User: The target is a DUF4224 domain-containing protein from Comamonadaceae, possibly just one domain of it.

Target sequence: MSEYLSNAELHQLTGYARSAEQTAWLKFRSIPHKQDGSRVIVSRVHVQSWLEGKPVLARAGMNVAAIR

Starting nanobody sequence: EVQLVESGGGVVQPGRSLRLSCAASGFTFSSSLMHWVRQAPGKGLEWIGNIFSDGGTFYNPSLKSLVTISRDDSTNTLYLQMNSLRAEDTAIYYCARLKGLNLDSGAAGSYWGKGTLVTVSS

Folding the sequences together gives this model.
């Protein structure tokens, strides 16, 4: 039970392998993070808090691209 | 080609448990982030949770106590365990491979199963 996302989890969470893109993804969503060298550090608690503030997903007419 | 096939749906009594399966093929399942999503009749999609390639999970806070997501990389199978089912859990349940945890975009690189119907009724 890790307090922080692994490199693989962060890649999967953001969809990006590179730290600059990962940082941008997190910053846009106001998810707290820290840079440690080339690695971006994100706690599970902060991701969970972001999820708790997120509105319920909705997809009208099976249009996945409309999910915001 | 990417294929996701859900199974295990059916009619179940309130208070009971049910496990859904999703058979995956056409991609490297063991390195993929996978999701469960449901759609109740006349409602929008509701994200249930996800599971990372290393087994880490995040859940929709409203469902966190009722569901458990697991994976078996040796059989390329994703599971959703649901407990204490209620009538409001009646829905089509989908497994999905989404690009990252980008629930808002969905188009490129996203794949969905056809869904399996779960009906909770006495």
């Amino acid at each position: 039970m890790s307090e922080y996302l692994s490199n693989a989890e962060l890649h999967q969470l953001t969809g990006y392998a590179r730290s600059a893109e990962q940082t941008a993804w997190l910053k846009f969503r106001s998810i707290p993070h820290k840079q440690d060298g080339s690695r971006v550090i994100v706690s599970r608690v902060h991701v969970q808090s972001w999820l708790e503030g997120k509105p319920v997903l909705a997809r009208a007419g099976m249009n996945v691209a409309a999910i915001r | 080609e990417v294929q996701l096939v859900e199974s295990g749906g059916g009619v179940v009594q309130p208070g009971r448990s049910l496990r859904l399966s999703c058979a995956a093929s056409g991609f490297t399942f063991s390195s993929s982030l996978m999701h469960w999503v449901r759609q109740a009749p006349g409602k929008g999609l509701e994200w249930i949770g996800n599971i990372f390639s290393d087994g880490g999970t995040f859940y929709n806070p409203s469902l966190k106590s009722l569901v458990t997501i697991s994976r078996d990389d040796s059989t390329n199978t994703l599971y959703l365990q649901m407990n204490s089912l209620r009538a409001e859990d009646t829905a089509i349940y989908y497994c999905a491979r989404l690009k990252g945890l980008n629930l808002d975009s969905g188009a490129a690189g996203s794949y969905w199963g056809k869904g399996t119907l779960v009906t909770v009724s006495s």

What is the site like?

Expert: It is largely helical, with polar target residues such as Glu9 and Gln12 alongside hydrophobic Leu13, Val47 and Leu51. Numbering is sequential along each chain, without an antibody scheme. All structures and binding effects here are computed, not measured.

User: The first round puts p.Leu33Phe into the nanobody. What happens?

Expert: Leu33, in CDR1, rests against target Gln12. The mutation is predicted to weaken binding, so the starting design remains the current lead. No reliable pose emerges to show why.

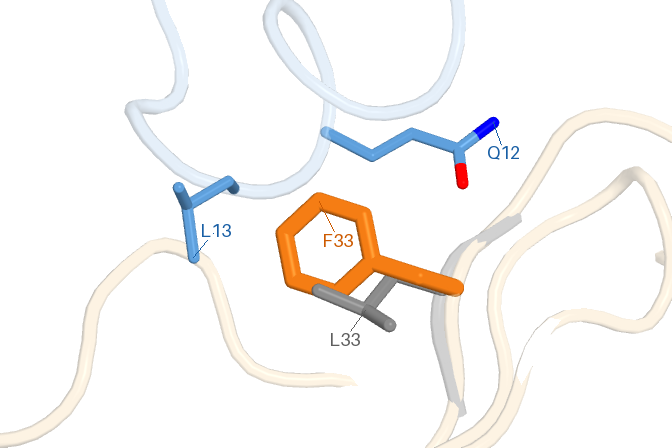
Here p.Leu33Phe is overlaid on the earlier pose, with the old side chain gray, the new one orange, and target Gln12 and Leu13 blue. Each close-up shows one of several predicted models, with close polar atoms joined by dashes; some don't hold up in repeat predictions, and the text doesn't count them.

User: And p.Gly100Phe?

Expert: Gly100, in CDR3, only grazes the target from Gln12 to Gly15. Phenylalanine is strongly disfavored by the calculation. The binder cannot be placed confidently, perhaps because a ring has no room there.

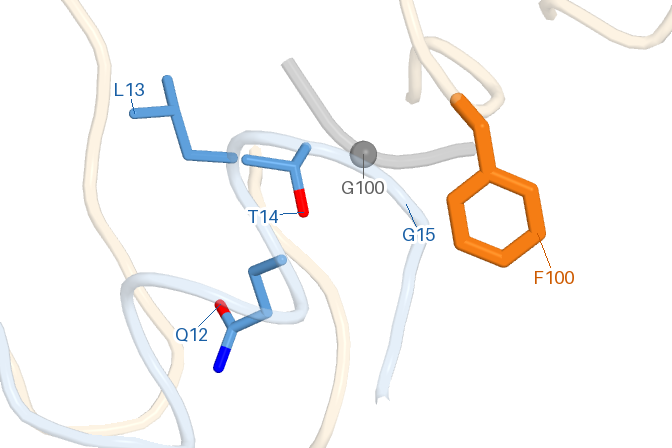
The p.Gly100Phe site is shown with target Gln12 through Gly15.

User: What about p.Leu101Met?

Expert: Leu101, in CDR3, touches target Leu13, and their backbones share a hydrogen bond. The variant is predicted to bind better and becomes the current lead. Methionine keeps both interactions, while a shifted pose brings framework Leu45 against target Met62 and framework Pro61 against target Leu51. Its flexible, unbranched chain may let the surfaces settle together.

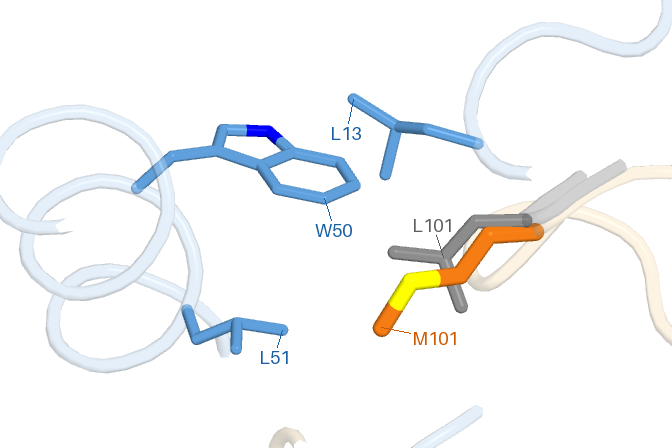
Target Leu13, Trp50 and Leu51 appear around p.Leu101Met.

User: How does p.Gly100Met + p.Ala107Phe fare?

Expert: Gly100 skims target Gln12 through Gly15, while Ala107, also in CDR3, has no lasting contact. The pair brings a large predicted loss and no dependable pose. Crowding at binder position 100 is plausible, but either mutation could be responsible.

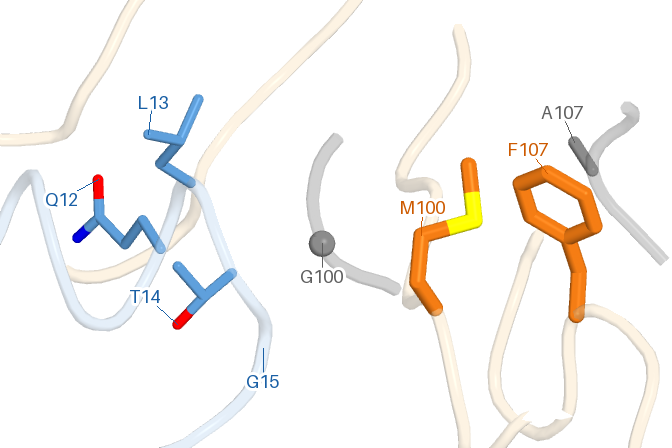
Overlaid on the earlier pose, p.Gly100Met + p.Ala107Phe appears with target Gln12 through Gly15.

User: And p.Phe52Tyr + p.Met101Ile?

Expert: Phe52, in CDR2, lies across target Glu9, Gln12 and Leu13, and binder Met101 holds that same leucine. Together the mutations are predicted to destabilize the complex greatly. The pose is uncertain, though an added hydroxyl or a branch near the backbone might fit poorly.

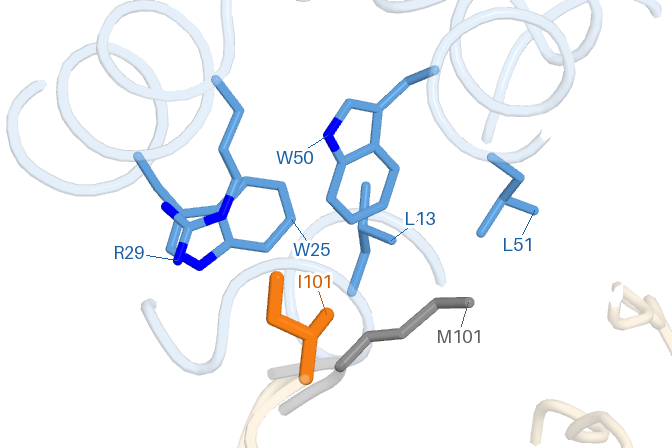
The p.Met101Ile mutation is overlaid on the earlier pose near target Leu13, Trp25 and Trp50.

User: What does p.Asp54Ser do?

Expert: Asp54, in CDR2, hydrogen-bonds to target Ser6 but sits against target Glu9, another negative charge. Serine is predicted to strengthen binding and is carried forward. It hydrogen-bonds to Glu9, probably replacing repulsion with attraction. The pose also shifts, bringing binder Met101 onto target Trp25 and binder Ser105 onto target Met62.

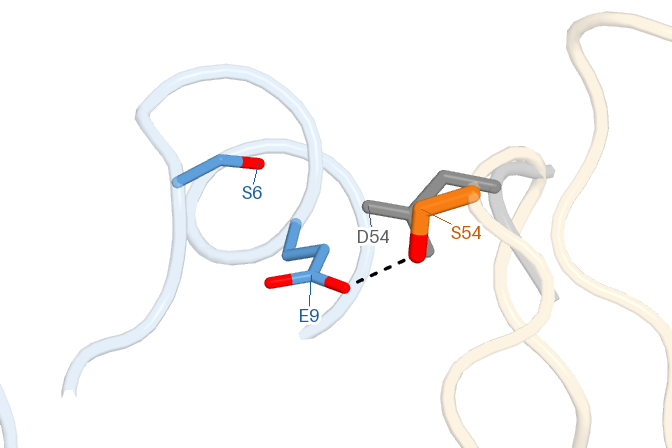
Target Ser6 and Glu9 are drawn beside p.Asp54Ser.

User: What about p.Gly100Ser?

Expert: Gly100 lightly brushes target Gln12 through Gly15. This variant is predicted to bind worse. Serine presses on target Thr14, the pose moves, and binder Leu103 and Ser105 lose target Ala58 and Met62, respectively. Even a small side chain seems to displace CDR3.

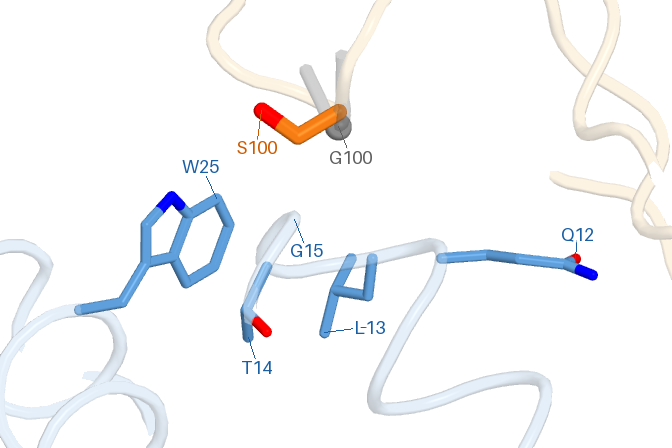
The view shows p.Gly100Ser with target Gln12 through Gly15 and Trp25.

User: And p.Ser54Asp + p.Phe58Asn?

Expert: Ser54 hydrogen-bonds to target Glu9, and Phe58, also in CDR2, covers target Arg44, Val47, Gln48 and Leu51. The calculation strongly disfavors the pair and finds no convincing pose. Renewed repulsion and lost hydrophobic packing could both contribute.

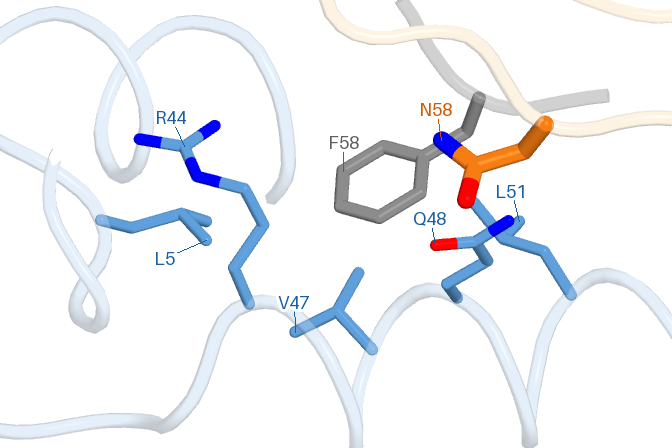
The p.Phe58Asn mutation appears among target Leu5, Arg44, Val47, Gln48 and Leu51.

User: How about p.Phe58Ile?

Expert: The Phe58 ring spans the target helix from Arg44 to Leu51. Isoleucine is predicted to weaken binding sharply, leaving the pose unresolved. Hydrophobicity alone is apparently not enough, and a shorter, branched chain may fail to cover the patch.

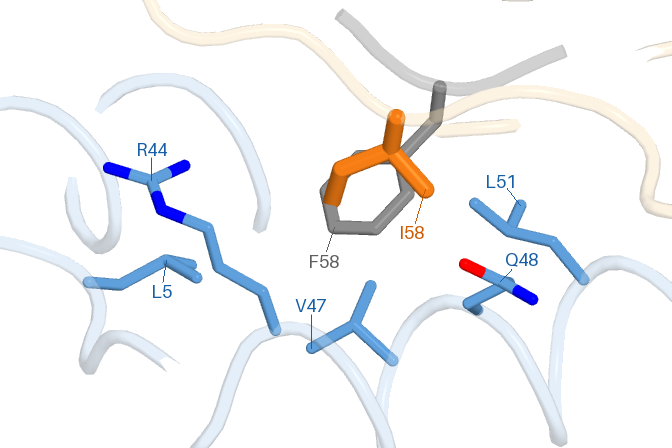
Target Leu5, Arg44, Val47 and Leu51 surround p.Phe58Ile.

User: And p.Phe58Lys?

Expert: This replaces the same ring beside target Arg44 and Val47. A large predicted loss follows, with no trustworthy pose. Lysine would probably put a positive charge on a mostly nonpolar surface, close to the arginine's own.

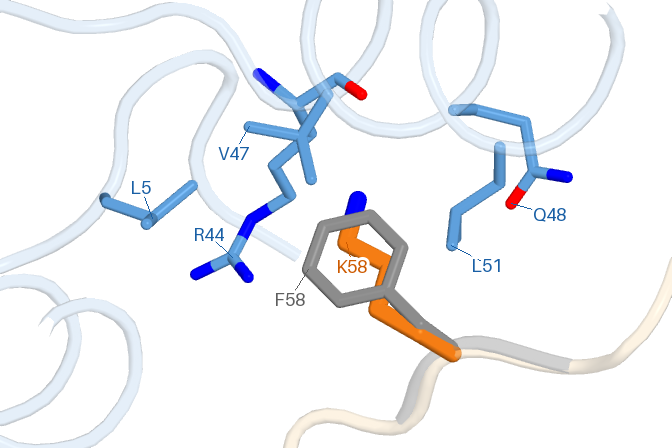
Laid onto the earlier pose, p.Phe58Lys is shown with target Arg44, Val47 and Leu51.

User: What does p.Phe58Asn do alone?

Expert: Phe58 again gives up its place on that helix, now with binder Ser54 retained. The variant is predicted to bind far worse, so this mutation suffices for a large loss. Of the ring's partners, asparagine keeps only target Leu51. In the shifted pose binder Met101 also reaches that leucine, but binder Leu45, Pro61 and Leu103 lose contacts. A small polar amide seems a poor substitute for a broad ring.

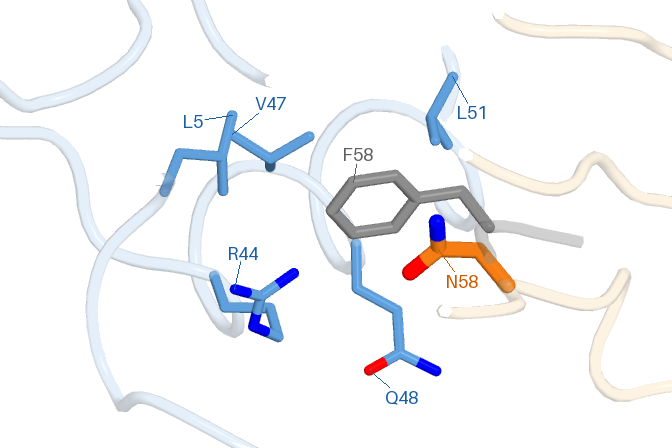
The single mutation p.Phe58Asn is drawn with target Arg44, Val47, Gln48 and Leu51.

User: What about p.Ser54Asp + p.Leu98Met?

Expert: Ser54 bonds to target Glu9, while Leu98, in CDR3, has no steady partner. Predicted binding is about unchanged, and the current lead stays. Asp54 regains target Ser6 and the like charge nearby, and Met98 meets target Met62. As the pose shifts, binder Asn102 hydrogen-bonds to target Trp25 and Arg29, and binder Asp104 forms a salt bridge with that arginine, while binder Leu103 and Ser105 lose contacts. These gains and costs may cancel.

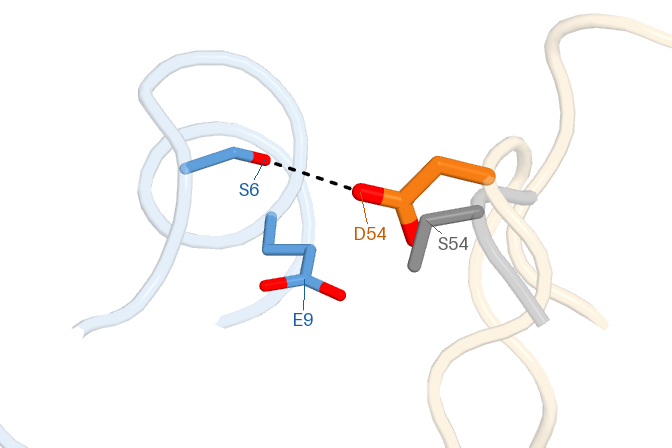
The p.Ser54Asp mutation is shown beside target Ser6 and Glu9.

User: And p.Ser31Leu + p.Gly100Leu?

Expert: Ser31, in CDR1, hydrogen-bonds through its backbone to target Gln12, which binder Gly100 just brushes. The combination is predicted to destabilize the complex severely. No clear pose results. Bulk at position 100 is again a suspect, though this round cannot separate the mutations.

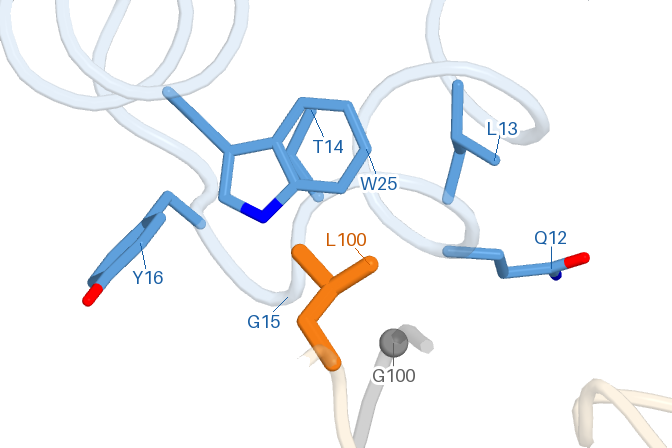
Overlaid on the earlier pose, p.Gly100Leu appears with target Gln12 through Tyr16 and Trp25.

User: How does p.Leu33Tyr + p.Ser105Pro fare?

Expert: Leu33 touches target Gln12. Ser105, in CDR3, leans on target Met62 and hydrogen-bonds to the target backbone at Gly61 and Met62. The result is a large predicted gain, and both mutations join the current lead.

Tyr33 covers target Gln12 and Leu13, and Pro105 meets target Ile67. Binder Gly100 gains a backbone-to-backbone hydrogen bond with target Gln12, although binder Leu45 leaves target Met62. Broader packing and a stiffer loop may both help. Phenylalanine at position 33 is disfavored in the starting design, so a ring alone is an unlikely explanation; the hydroxyl or the accompanying mutations may matter.

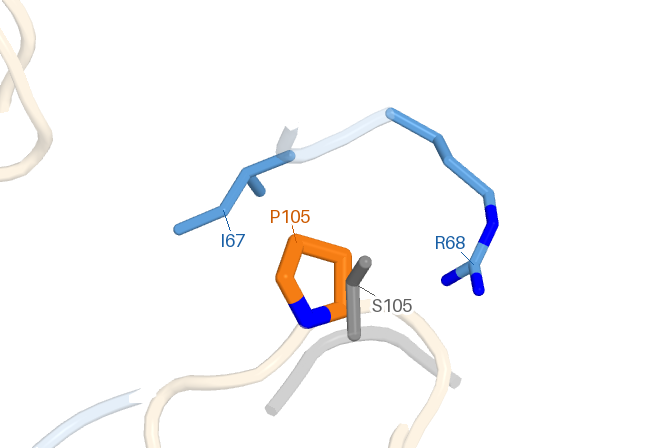
With the old binder laid onto the new pose, p.Ser105Pro appears beside target Ile67 and Arg68.

User: What about p.Gly100Thr?

Expert: Gly100 now has that backbone bond to target Gln12. Threonine is heavily disfavored by the calculation. It makes no stable contact, and binder Met101 loses target Leu13 and Trp25, suggesting that the side chain pries the loop away. Framework Asn60 reaches target Val56 and framework Lys64 forms a salt bridge with target Glu52, without compensating.

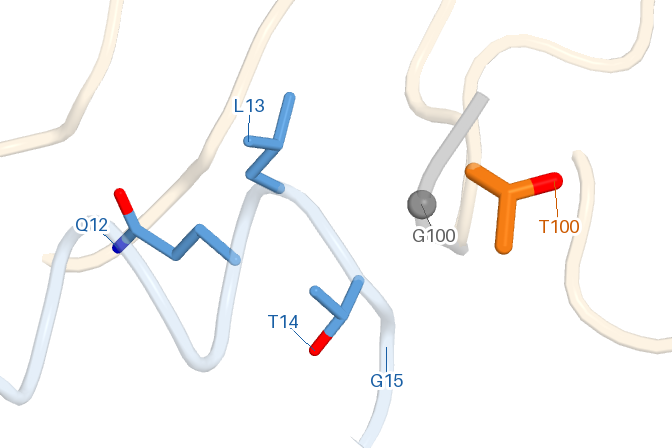
Target Gln12 through Gly15 are drawn around p.Gly100Thr.

User: And p.Phe52Arg + p.Gly100Ala?

Expert: Phe52 covers target Glu9, Gln12 and Leu13, and Gly100 bonds to that glutamine's backbone. This variant is predicted to bind much worse and has no settled pose. Arginine could in principle pair with the glutamate, but losing the ring or adding a methyl at position 100 may cost more.

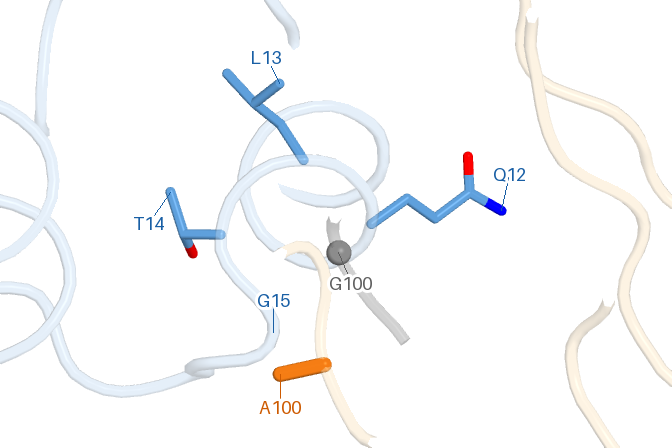
The p.Gly100Ala mutation is shown with target Gln12 through Gly15.

User: What does p.Phe52Leu do?

Expert: It replaces the ring lying over target Glu9, Gln12 and Leu13. The predicted loss is large. Leucine retains only Glu9, binder Gly100 loses its backbone bond, and binder Phe58 and Pro105 part from target Leu5 and Ile67, respectively. Binder Tyr59 does gain a backbone hydrogen bond to target Gln48, but the ring appears to steady the wider interface.

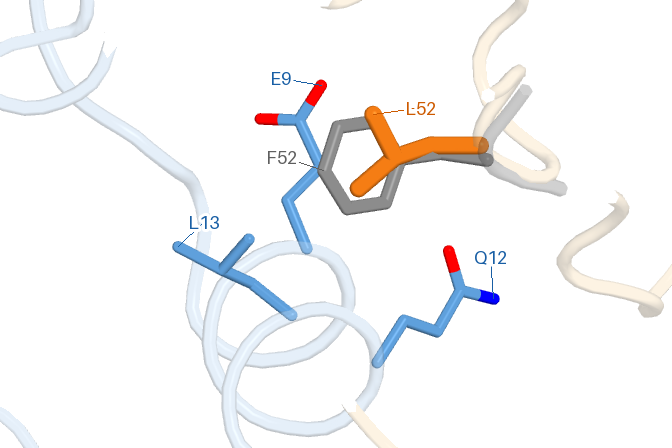
Target Glu9, Gln12 and Leu13 appear beside p.Phe52Leu.

User: How about p.Ser53Lys + p.Met101Glu?

Expert: Ser53, in CDR2, hydrogen-bonds to target Gln12 through both backbone and side chain, while Met101 nestles against target Leu13 and Trp25. The pair is predicted to weaken binding greatly, and no reliable pose remains. Lysine may disrupt the short polar contact, and glutamate would be costly to bury against hydrophobic residues.

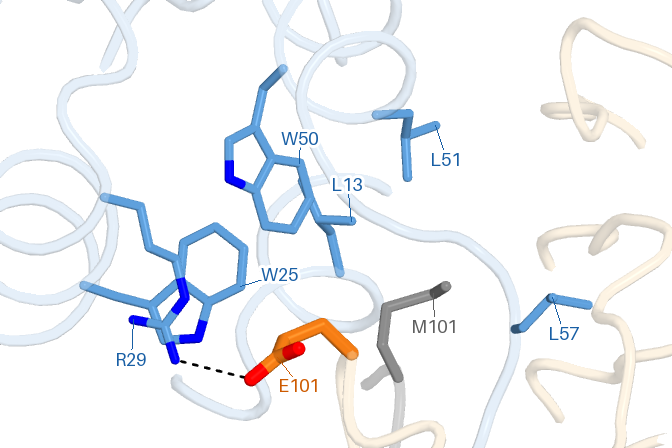
Laid onto the earlier pose, p.Met101Glu appears with target Leu13, Trp25, Arg29 and Trp50.

User: And p.Pro105Met?

Expert: Pro105 rests on target Ile67. The calculation finds little difference, so proline stays. Methionine has no consistent contact, the pose shifts, and binder Gly100 loses its backbone bond. Neither proline nor that bond seems essential, which hints that Tyr33 supplies much of the earlier paired gain, without proving it.

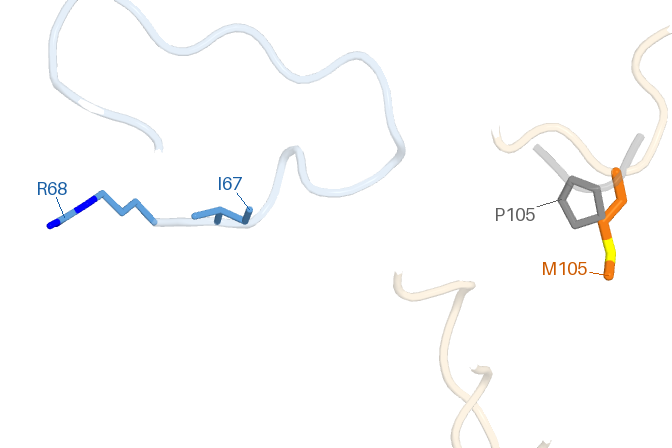
Target Ile67 and Arg68 are shown with p.Pro105Met.

User: Which design comes out best overall?

Expert: The one carrying p.Leu33Tyr + p.Asp54Ser + p.Leu101Met + p.Ser105Pro. It is predicted to bind far better than the start, with a confidently modelled interface.

Its sequence: EVQLVESGGGVVQPGRSLRLSCAASGFTFSSSYMHWVRQAPGKGLEWIGNIFSSGGTFYNPSLKSLVTISRDDSTNTLYLQMNSLRAEDTAIYYCARLKGMNLDPGAAGSYWGKGTLVTVSS

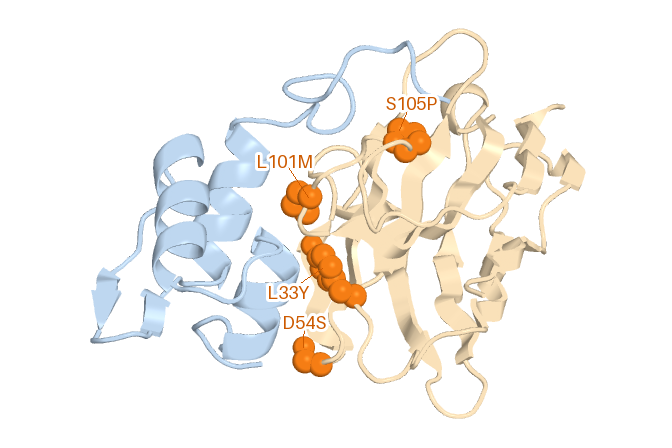
The whole final complex shows the target in pale blue and the binder in pale orange, with side chains that differ from the start as orange spheres.

User: So what does this target want from a binder?

Expert: The predictions favor aromatic cover on two patches: binder Phe52, probably helped by Tyr33, over target Gln12 and Leu13, and binder Phe58 over the target helix from Arg44 to Leu51. Framework Trp47 and Pro61 add packing on target Leu51.

They also favor flexible, hydrophobic methionine at binder position 101, against target Leu13 and Trp25, and small neutral hydrogen bonders at binder positions 53 and 54, facing target Gln12 and Glu9. Binder position 105 appears more tolerant.

In the binder, the calculations argue against replacing Gly100, giving up the rings at 52 or 58, or placing an uncompensated negative charge beside target Glu9.